# Designing a nanobody against sorting nexin-22

Target, sorting nexin-22 from Sauria (possibly a single domain): MGGAGSPVFKVEVLYNGRKHAIEKRYSEFHALHKRIKKLCKVPDFPPKRVPNWMTKVLEQRRQGLEVYIQGVVYYNEELPKEVLDFLKLRHGYQDPKGSSLA

Starting nanobody: QVQLQESGGGLVQAGGSLRLSCAAAGRDLLPLMYGWFRQAPGKEREFVGTMLRFTGRTYYADSVKGRFIISRDNAKNTVYLQMNSLKPEDTAVYYCAAGLTFSIDSEGFQYWGQGTQVTVSS

The target site is largely helical, spanning K56 to Y75, and is bordered by strand residues E12, V13, L14 and K19 and loop residues K41, P43 and D44. Numbering is sequential along each chain, not by an antibody scheme.

All structures and binding effects here come from computer models, and none is measured. Each variant is built from the best design so far and compared with it. The starting nanobody has no reliably modelled position on the target.

## 1. F54M

What happens when a flexible methionine replaces the aromatic ring at binder position 54 in CDR2?

Result: The variant is a poorer predicted binder. Neither version docks reliably, so contacts cannot explain the difference.

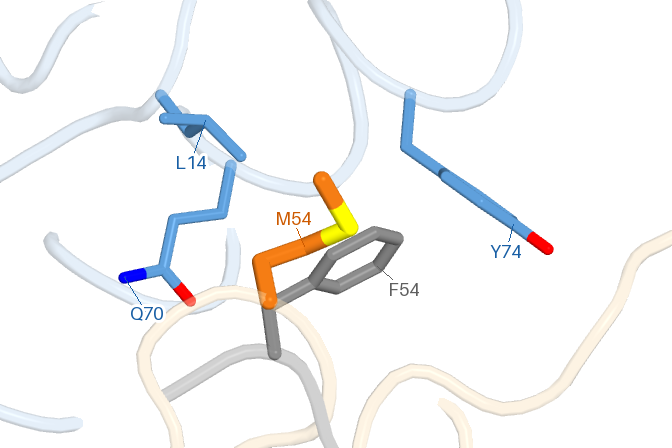
F54M near target L14, Q70 and Y74, with the old side chain gray, the new one orange and target residues blue. Each close-up shows one of several predicted models, with close polar atoms joined by dashes; the text follows the consensus of the predictions, so the two can differ.

## 2. L30V + I104W

How does the binder fare with a smaller side chain in CDR1 and a larger one in CDR3?

Result: The pair is computed to be unfavorable. The pose remains uncertain, and neither replacement can be singled out. The starting design stays.

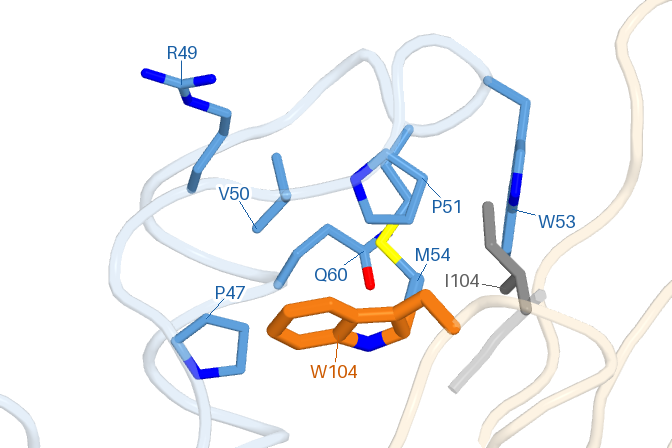
I104W near target P51, W53, M54 and Q60.

## 3. F102H

What follows from exchanging a CDR3 phenylalanine for a polar ring?

Result: F102H is predicted to strengthen binding greatly and is carried forward. The nanobody now takes a defined pose, with H102 against target D44. Histidine keeps a flat ring while adding hydrogen-bonding groups, which may suit these polar surroundings.

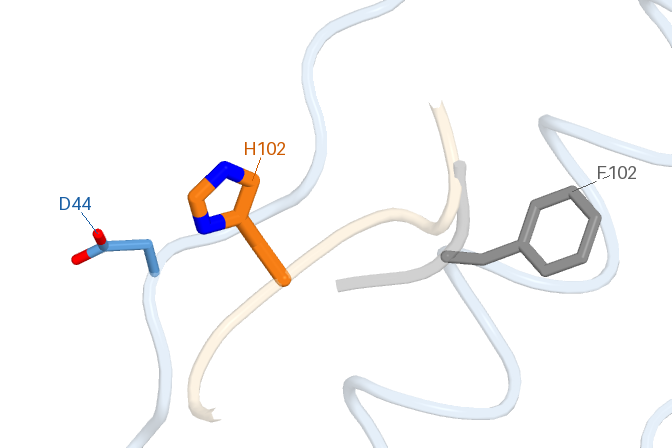
F102H beside target D44, with the old binder superimposed on the new pose.

## 4. T55L + T101F

What is the effect of trading threonines in CDR2 and CDR3 for larger hydrophobic residues?

Result: This is a better predicted binder, and both replacements are kept. Binder T55 touches target E12 and makes a backbone hydrogen bond to K19. L55 lacks that bond but lies against E12, V13, K19 and E66. Position 101 stays peripheral, grazing target D44 and V67 instead of P43, D44 and Y75.

The pose also shifts. Binder L29 and L30 gain backbone hydrogen bonds to target Y74 and Y75, respectively, and L30 takes over from L29 against Y75. Binder T50 loses its hydrogen bond to Q63, and R57 its packing with E12. Broader packing at 55 and firmer CDR1 anchoring may both help, but neither replacement is tested alone.

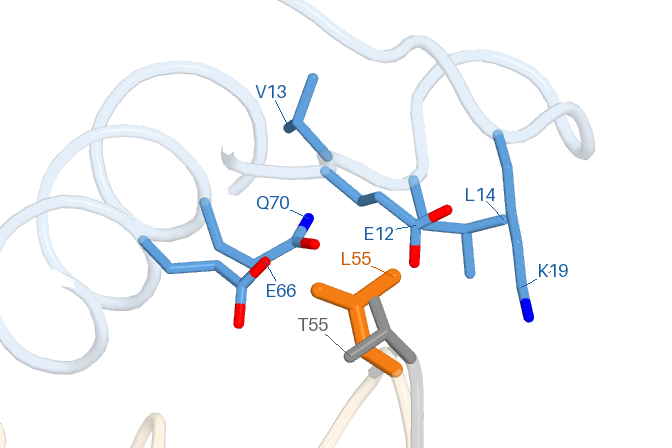
T55L among target E12, V13, L14, K19, E66 and Q70.

## 5. L29D + I104F

How does a negative charge in CDR1 combine with an aromatic ring in CDR3?

Result: Together they are predicted to weaken binding and are dropped. D29 preserves the backbone bond to target Y74, while position 104 moves from target W53 to Q60 and Q63. Binder L30 loses its packing with Y75, L55 leaves V13, and H102 loses a hydrogen bond it makes to Q60 in the best design so far. These losses may outweigh the new contacts.

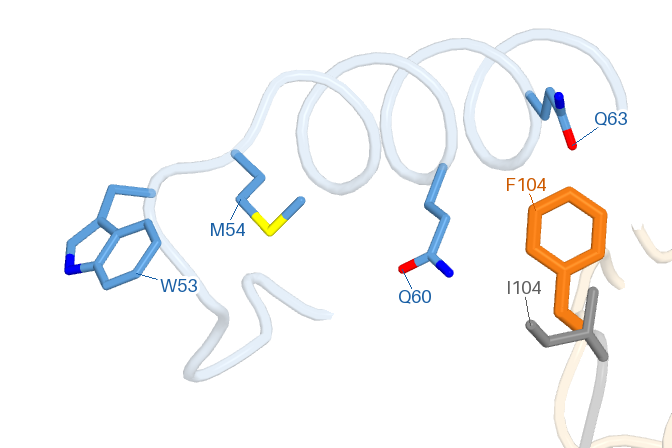
I104F with target W53, M54, Q60 and Q63.

## 6. L100I

Does it matter where the side chain branches at CDR3 position 100?

Result: L100I is computed to be strongly unfavorable. Both isomers only brush target P43 and Y75, with isoleucine also grazing V67. Elsewhere, binder L55 leaves V13 and H102 loses its bond to Q60. Branching next to the backbone may disturb the loop, though the contacts hardly explain so large an effect.

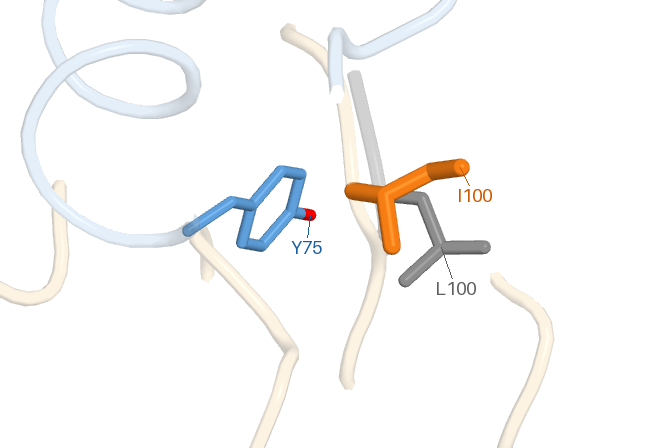
L100I beside target Y75.

## 7. L29D

What does the CDR1 aspartate do by itself?

Result: Predicted binding is weaker, so L29 stays. The bond to target Y74 survives, as it uses the binder's backbone. Binder F101 settles against D44, but L30 again loses its packing with Y75, and L55 with V13. Aspartate may unsettle neighboring packing, and it could account for the outcome of variant 5 without any harm from F104.

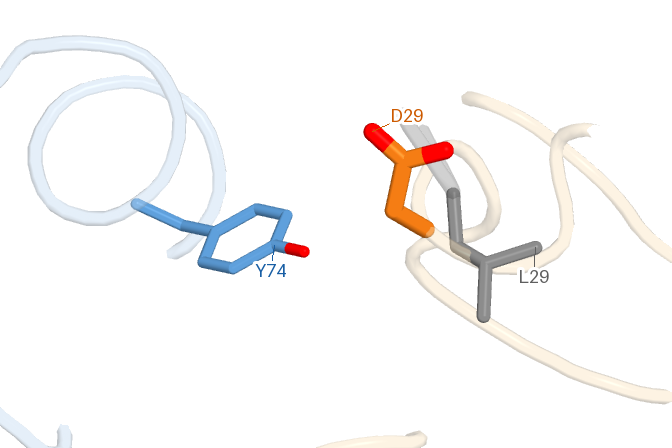
L29D beside target Y74.

## 8. L52K + F54I

How does CDR2 respond to a positive charge at 52 and an aliphatic side chain at 54?

Result: The variant is a much poorer predicted binder and is set aside. Beforehand, binder L52 rests against target E66, and F54 against L14, Q70 and Y74. Afterward, no dependable pose remains. Crowding a charge into the interface or removing the ring could each be responsible.

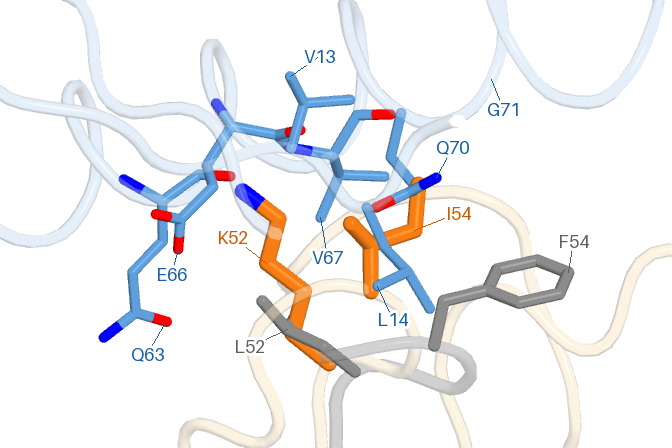
L52K + F54I superimposed on the earlier pose, near target L14, E66, V67 and Q70.

## 9. L52T + I104F

What happens when a small polar residue at CDR2 position 52 accompanies phenylalanine in CDR3?

Result: The pair is predicted to strengthen binding greatly, giving a new best design so far. Position 52 moves from target E66 to V67, and 104 from W53 to Q60. Binder R57 gains contact with Q63 and F101 with D44, although L55 leaves V13 and K19, and H102 gives up its Q60 bond.

The shorter threonine may let CDR2 sit closer to the helix, while phenylalanine offers glutamine a flat surface. Neither replacement is isolated, so the credit belongs to the pair.

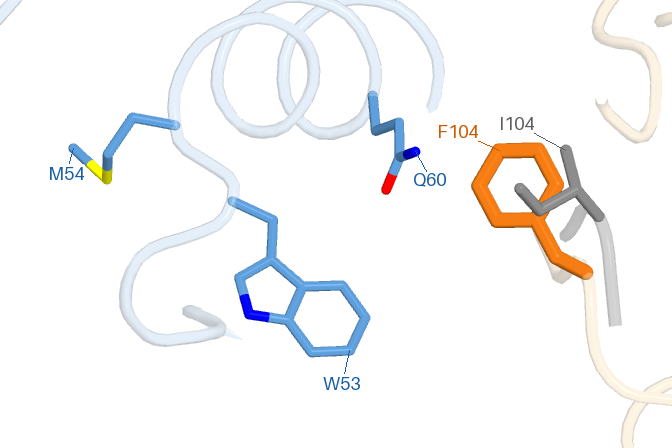
I104F near target W53, M54 and Q60.

## 10. L100F

How does an aromatic ring fare at CDR3 position 100?

Result: L100F is computed to be unfavorable and is not kept. Where leucine skims target P43 and Y75, phenylalanine presses against Y75. Binder L29 also gains Y75, and F54 gains L14. The added contacts do not explain the decline.

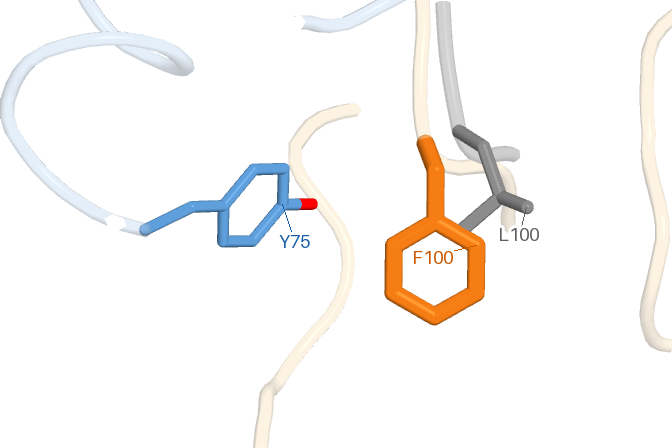
L100F next to target Y75.

## 11. F54N + L100W

What comes of a polar amide in CDR2 together with tryptophan in CDR3?

Result: Predicted binding weakens sharply, and the pair is discarded. Binder F54 had covered target Q70 and Y74, with L100 lightly meeting P43 and Y75, but the variant cannot be placed reliably. Either replacement could contribute, since other changes at each position also fare poorly.

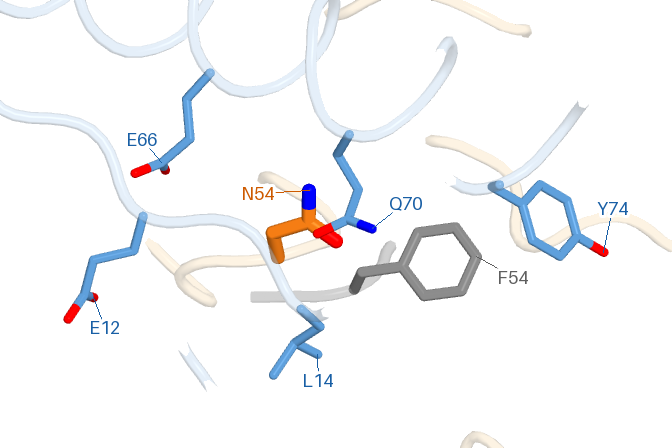
F54N superimposed on the earlier pose, near target L14, Q70 and Y74.

## 12. L30G + R53V

What happens when side chains are trimmed in both CDR1 and CDR2?

Result: This is a far poorer predicted binder, so L30 and R53 remain. Binder L30 contacts target Y75 and bonds to it through the backbone, whereas glycine only grazes Y74 and Y75. R53 lies along Y74 and hydrogen-bonds to it, but valine makes no lasting contact.

Binder M33 also leaves V67, and R57 leaves Q63. New contacts from L29 to Y75 and L55 to K19 apparently cannot make up for the looser hold on both tyrosines.

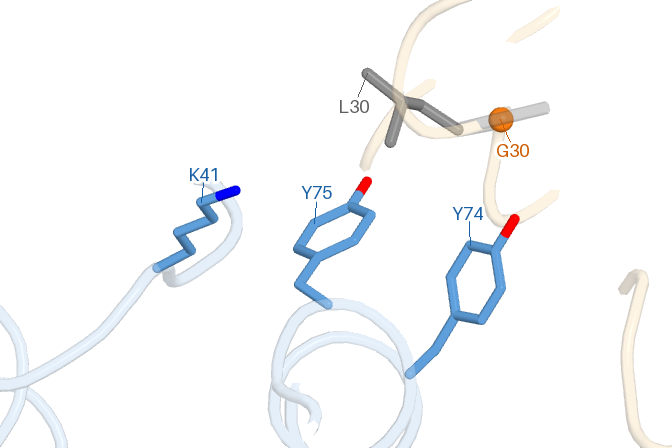
L30G near target K41, Y74 and Y75.

## 13. L29R + R57K

What is the effect of adding arginine to CDR1 while exchanging it for lysine in CDR2?

Result: The combination is computed to be highly unfavorable and is dropped. R29 touches target Y74 but lacks the backbone bond of L29. Like R57, K57 forms salt bridges with target E12 and E66 near the positive R62, but it misses Q63. Either loss may matter, and keeping the salt bridges does not preserve predicted binding.

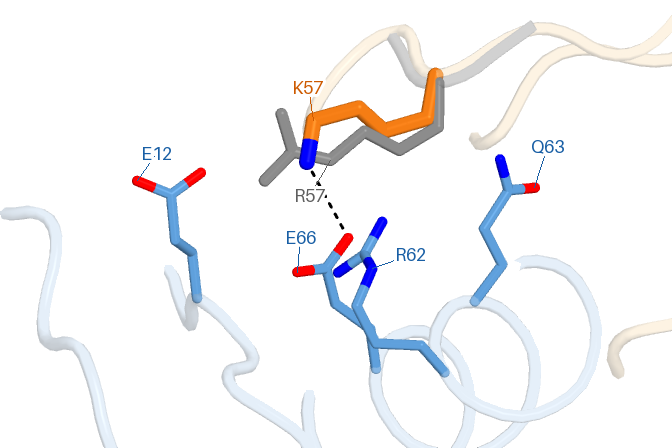
R57K among target E12, R62, Q63 and E66.

## 14. L32V + Q110K

How does the binder respond to a shorter CDR1 side chain and an added positive charge in CDR3?

Result: The pair is predicted to weaken binding severely and is not retained. The variant has no trustworthy pose. Binder L32 normally nestles among target P43, V67, G71 and Y75, while Q110 has no persistent contact. Underfilling that hydrophobic patch is the likelier cause, although L32V is not tested alone.

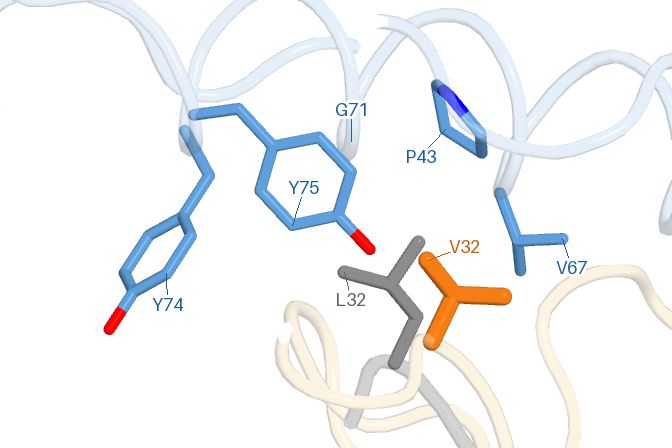
L32V amid target P43, V67, G71, Y74 and Y75.

## 15. H102T

What changes if CDR3 position 102 stays polar but has no ring?

Result: H102T is a much poorer predicted binder, so histidine stays. In the best design so far, H102 lies across target Q63, G64 and V67, contacts that threonine fails to hold. Binder M33 loses V67, L55 loses L14 and R57 loses Q63, though L29 gains Y75 and L55 gains K19. Taken with variant 3, this suggests that both ring shape and polarity matter.

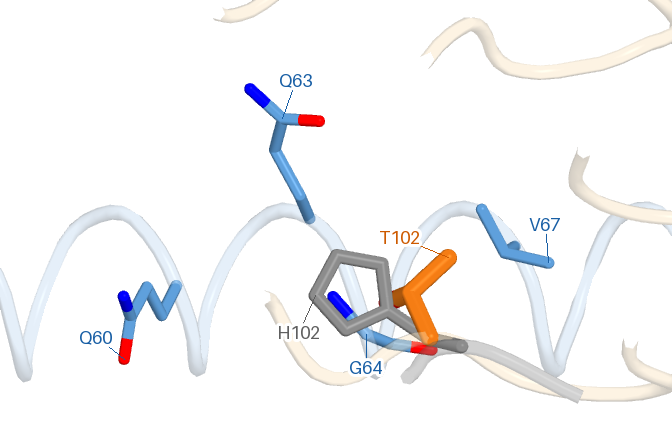
H102T near target Q60, Q63, G64 and V67.

## 16. R53L

How does leucine compare with arginine at CDR2 position 53?

Result: The replacement is computed to be very unfavorable and is left out. Both the packing and the hydrogen bond with target Y74 disappear, despite a new backbone bond from binder L100 to Y75. Like valine earlier, leucine probably lacks the reach and polar tip needed to engage Y74.

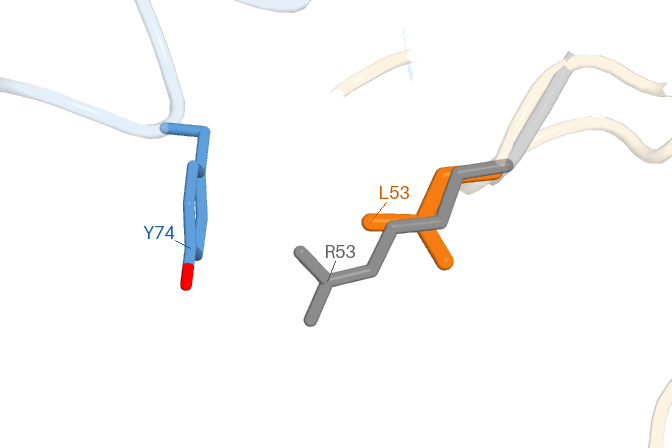
R53L beside target Y74.

## 17. L29Y + D105Q

What follows from a tyrosine in CDR1 and a neutral amide in CDR3?

Result: Predicted binding is essentially unchanged, and neither replacement is adopted. Y29 keeps the backbone bond to target Y74. Q105 reaches target P51, whereas D105 has no regular partner, but the pair brings no clear benefit.

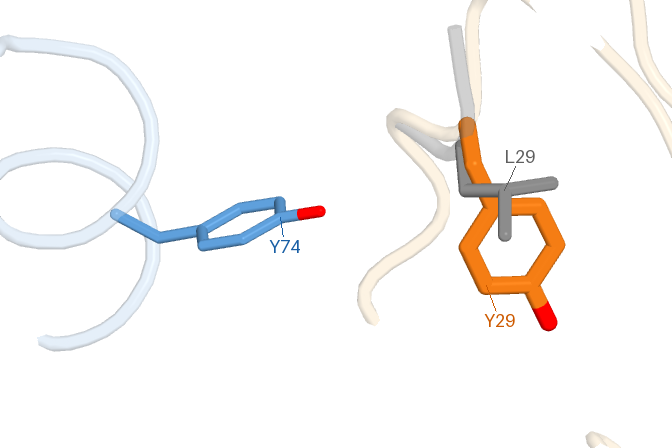
L29Y beside target Y74.

## The final design

Variant 9 is the best overall, carrying L52T + T55L + T101F + F102H + I104F. It is a far better predicted binder than the start, with a confidently modelled interface.

Final sequence: QVQLQESGGGLVQAGGSLRLSCAAAGRDLLPLMYGWFRQAPGKEREFVGTMTRFLGRTYYADSVKGRFIISRDNAKNTVYLQMNSLKPEDTAVYYCAAGLFHSFDSEGFQYWGQGTQVTVSS

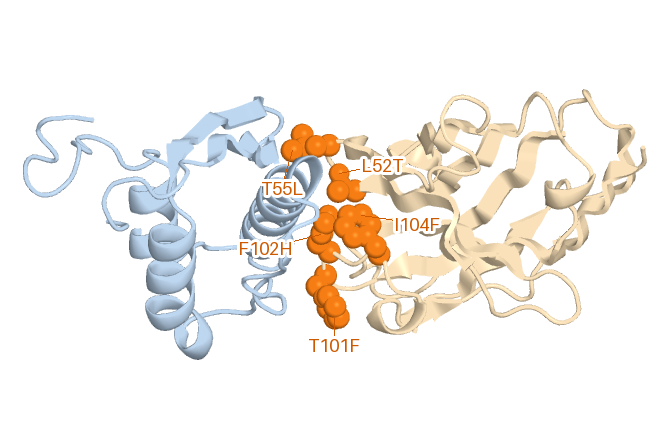
The whole final complex, with the target pale blue, the binder pale orange and side chains that differ from the start as orange spheres.

## What this target wants from a binder

Around target Y74 and Y75, the predictions favor backbone hydrogen bonds from binder positions 29 and 30, leucine at 30, a long hydrogen-bonding arginine at 53 and an aromatic ring at 54. Leucine at 32 fills the neighboring hydrophobic patch.

Along the helix, they favor a polar ring at 102 over target Q63, G64 and V67, with M33 also meeting V67. Compact T52 and aromatic F104 are supported as a pair, as are hydrophobic L55 and F101. Binder R57 supplies a positive charge for E12 and E66 while also touching Q63. Possible repulsion remains between R57 and target R62, and between framework K65 and target K56.

The predictions argue against aspartate at 29, isoleucine or phenylalanine in place of L100, and aliphatic residues at 53. Shortening 30 or 32, removing the ring at 54, or placing lysine at 52 or 57 also looks risky, though that evidence comes mostly from paired replacements. Extra contacts alone do not guarantee a better prediction.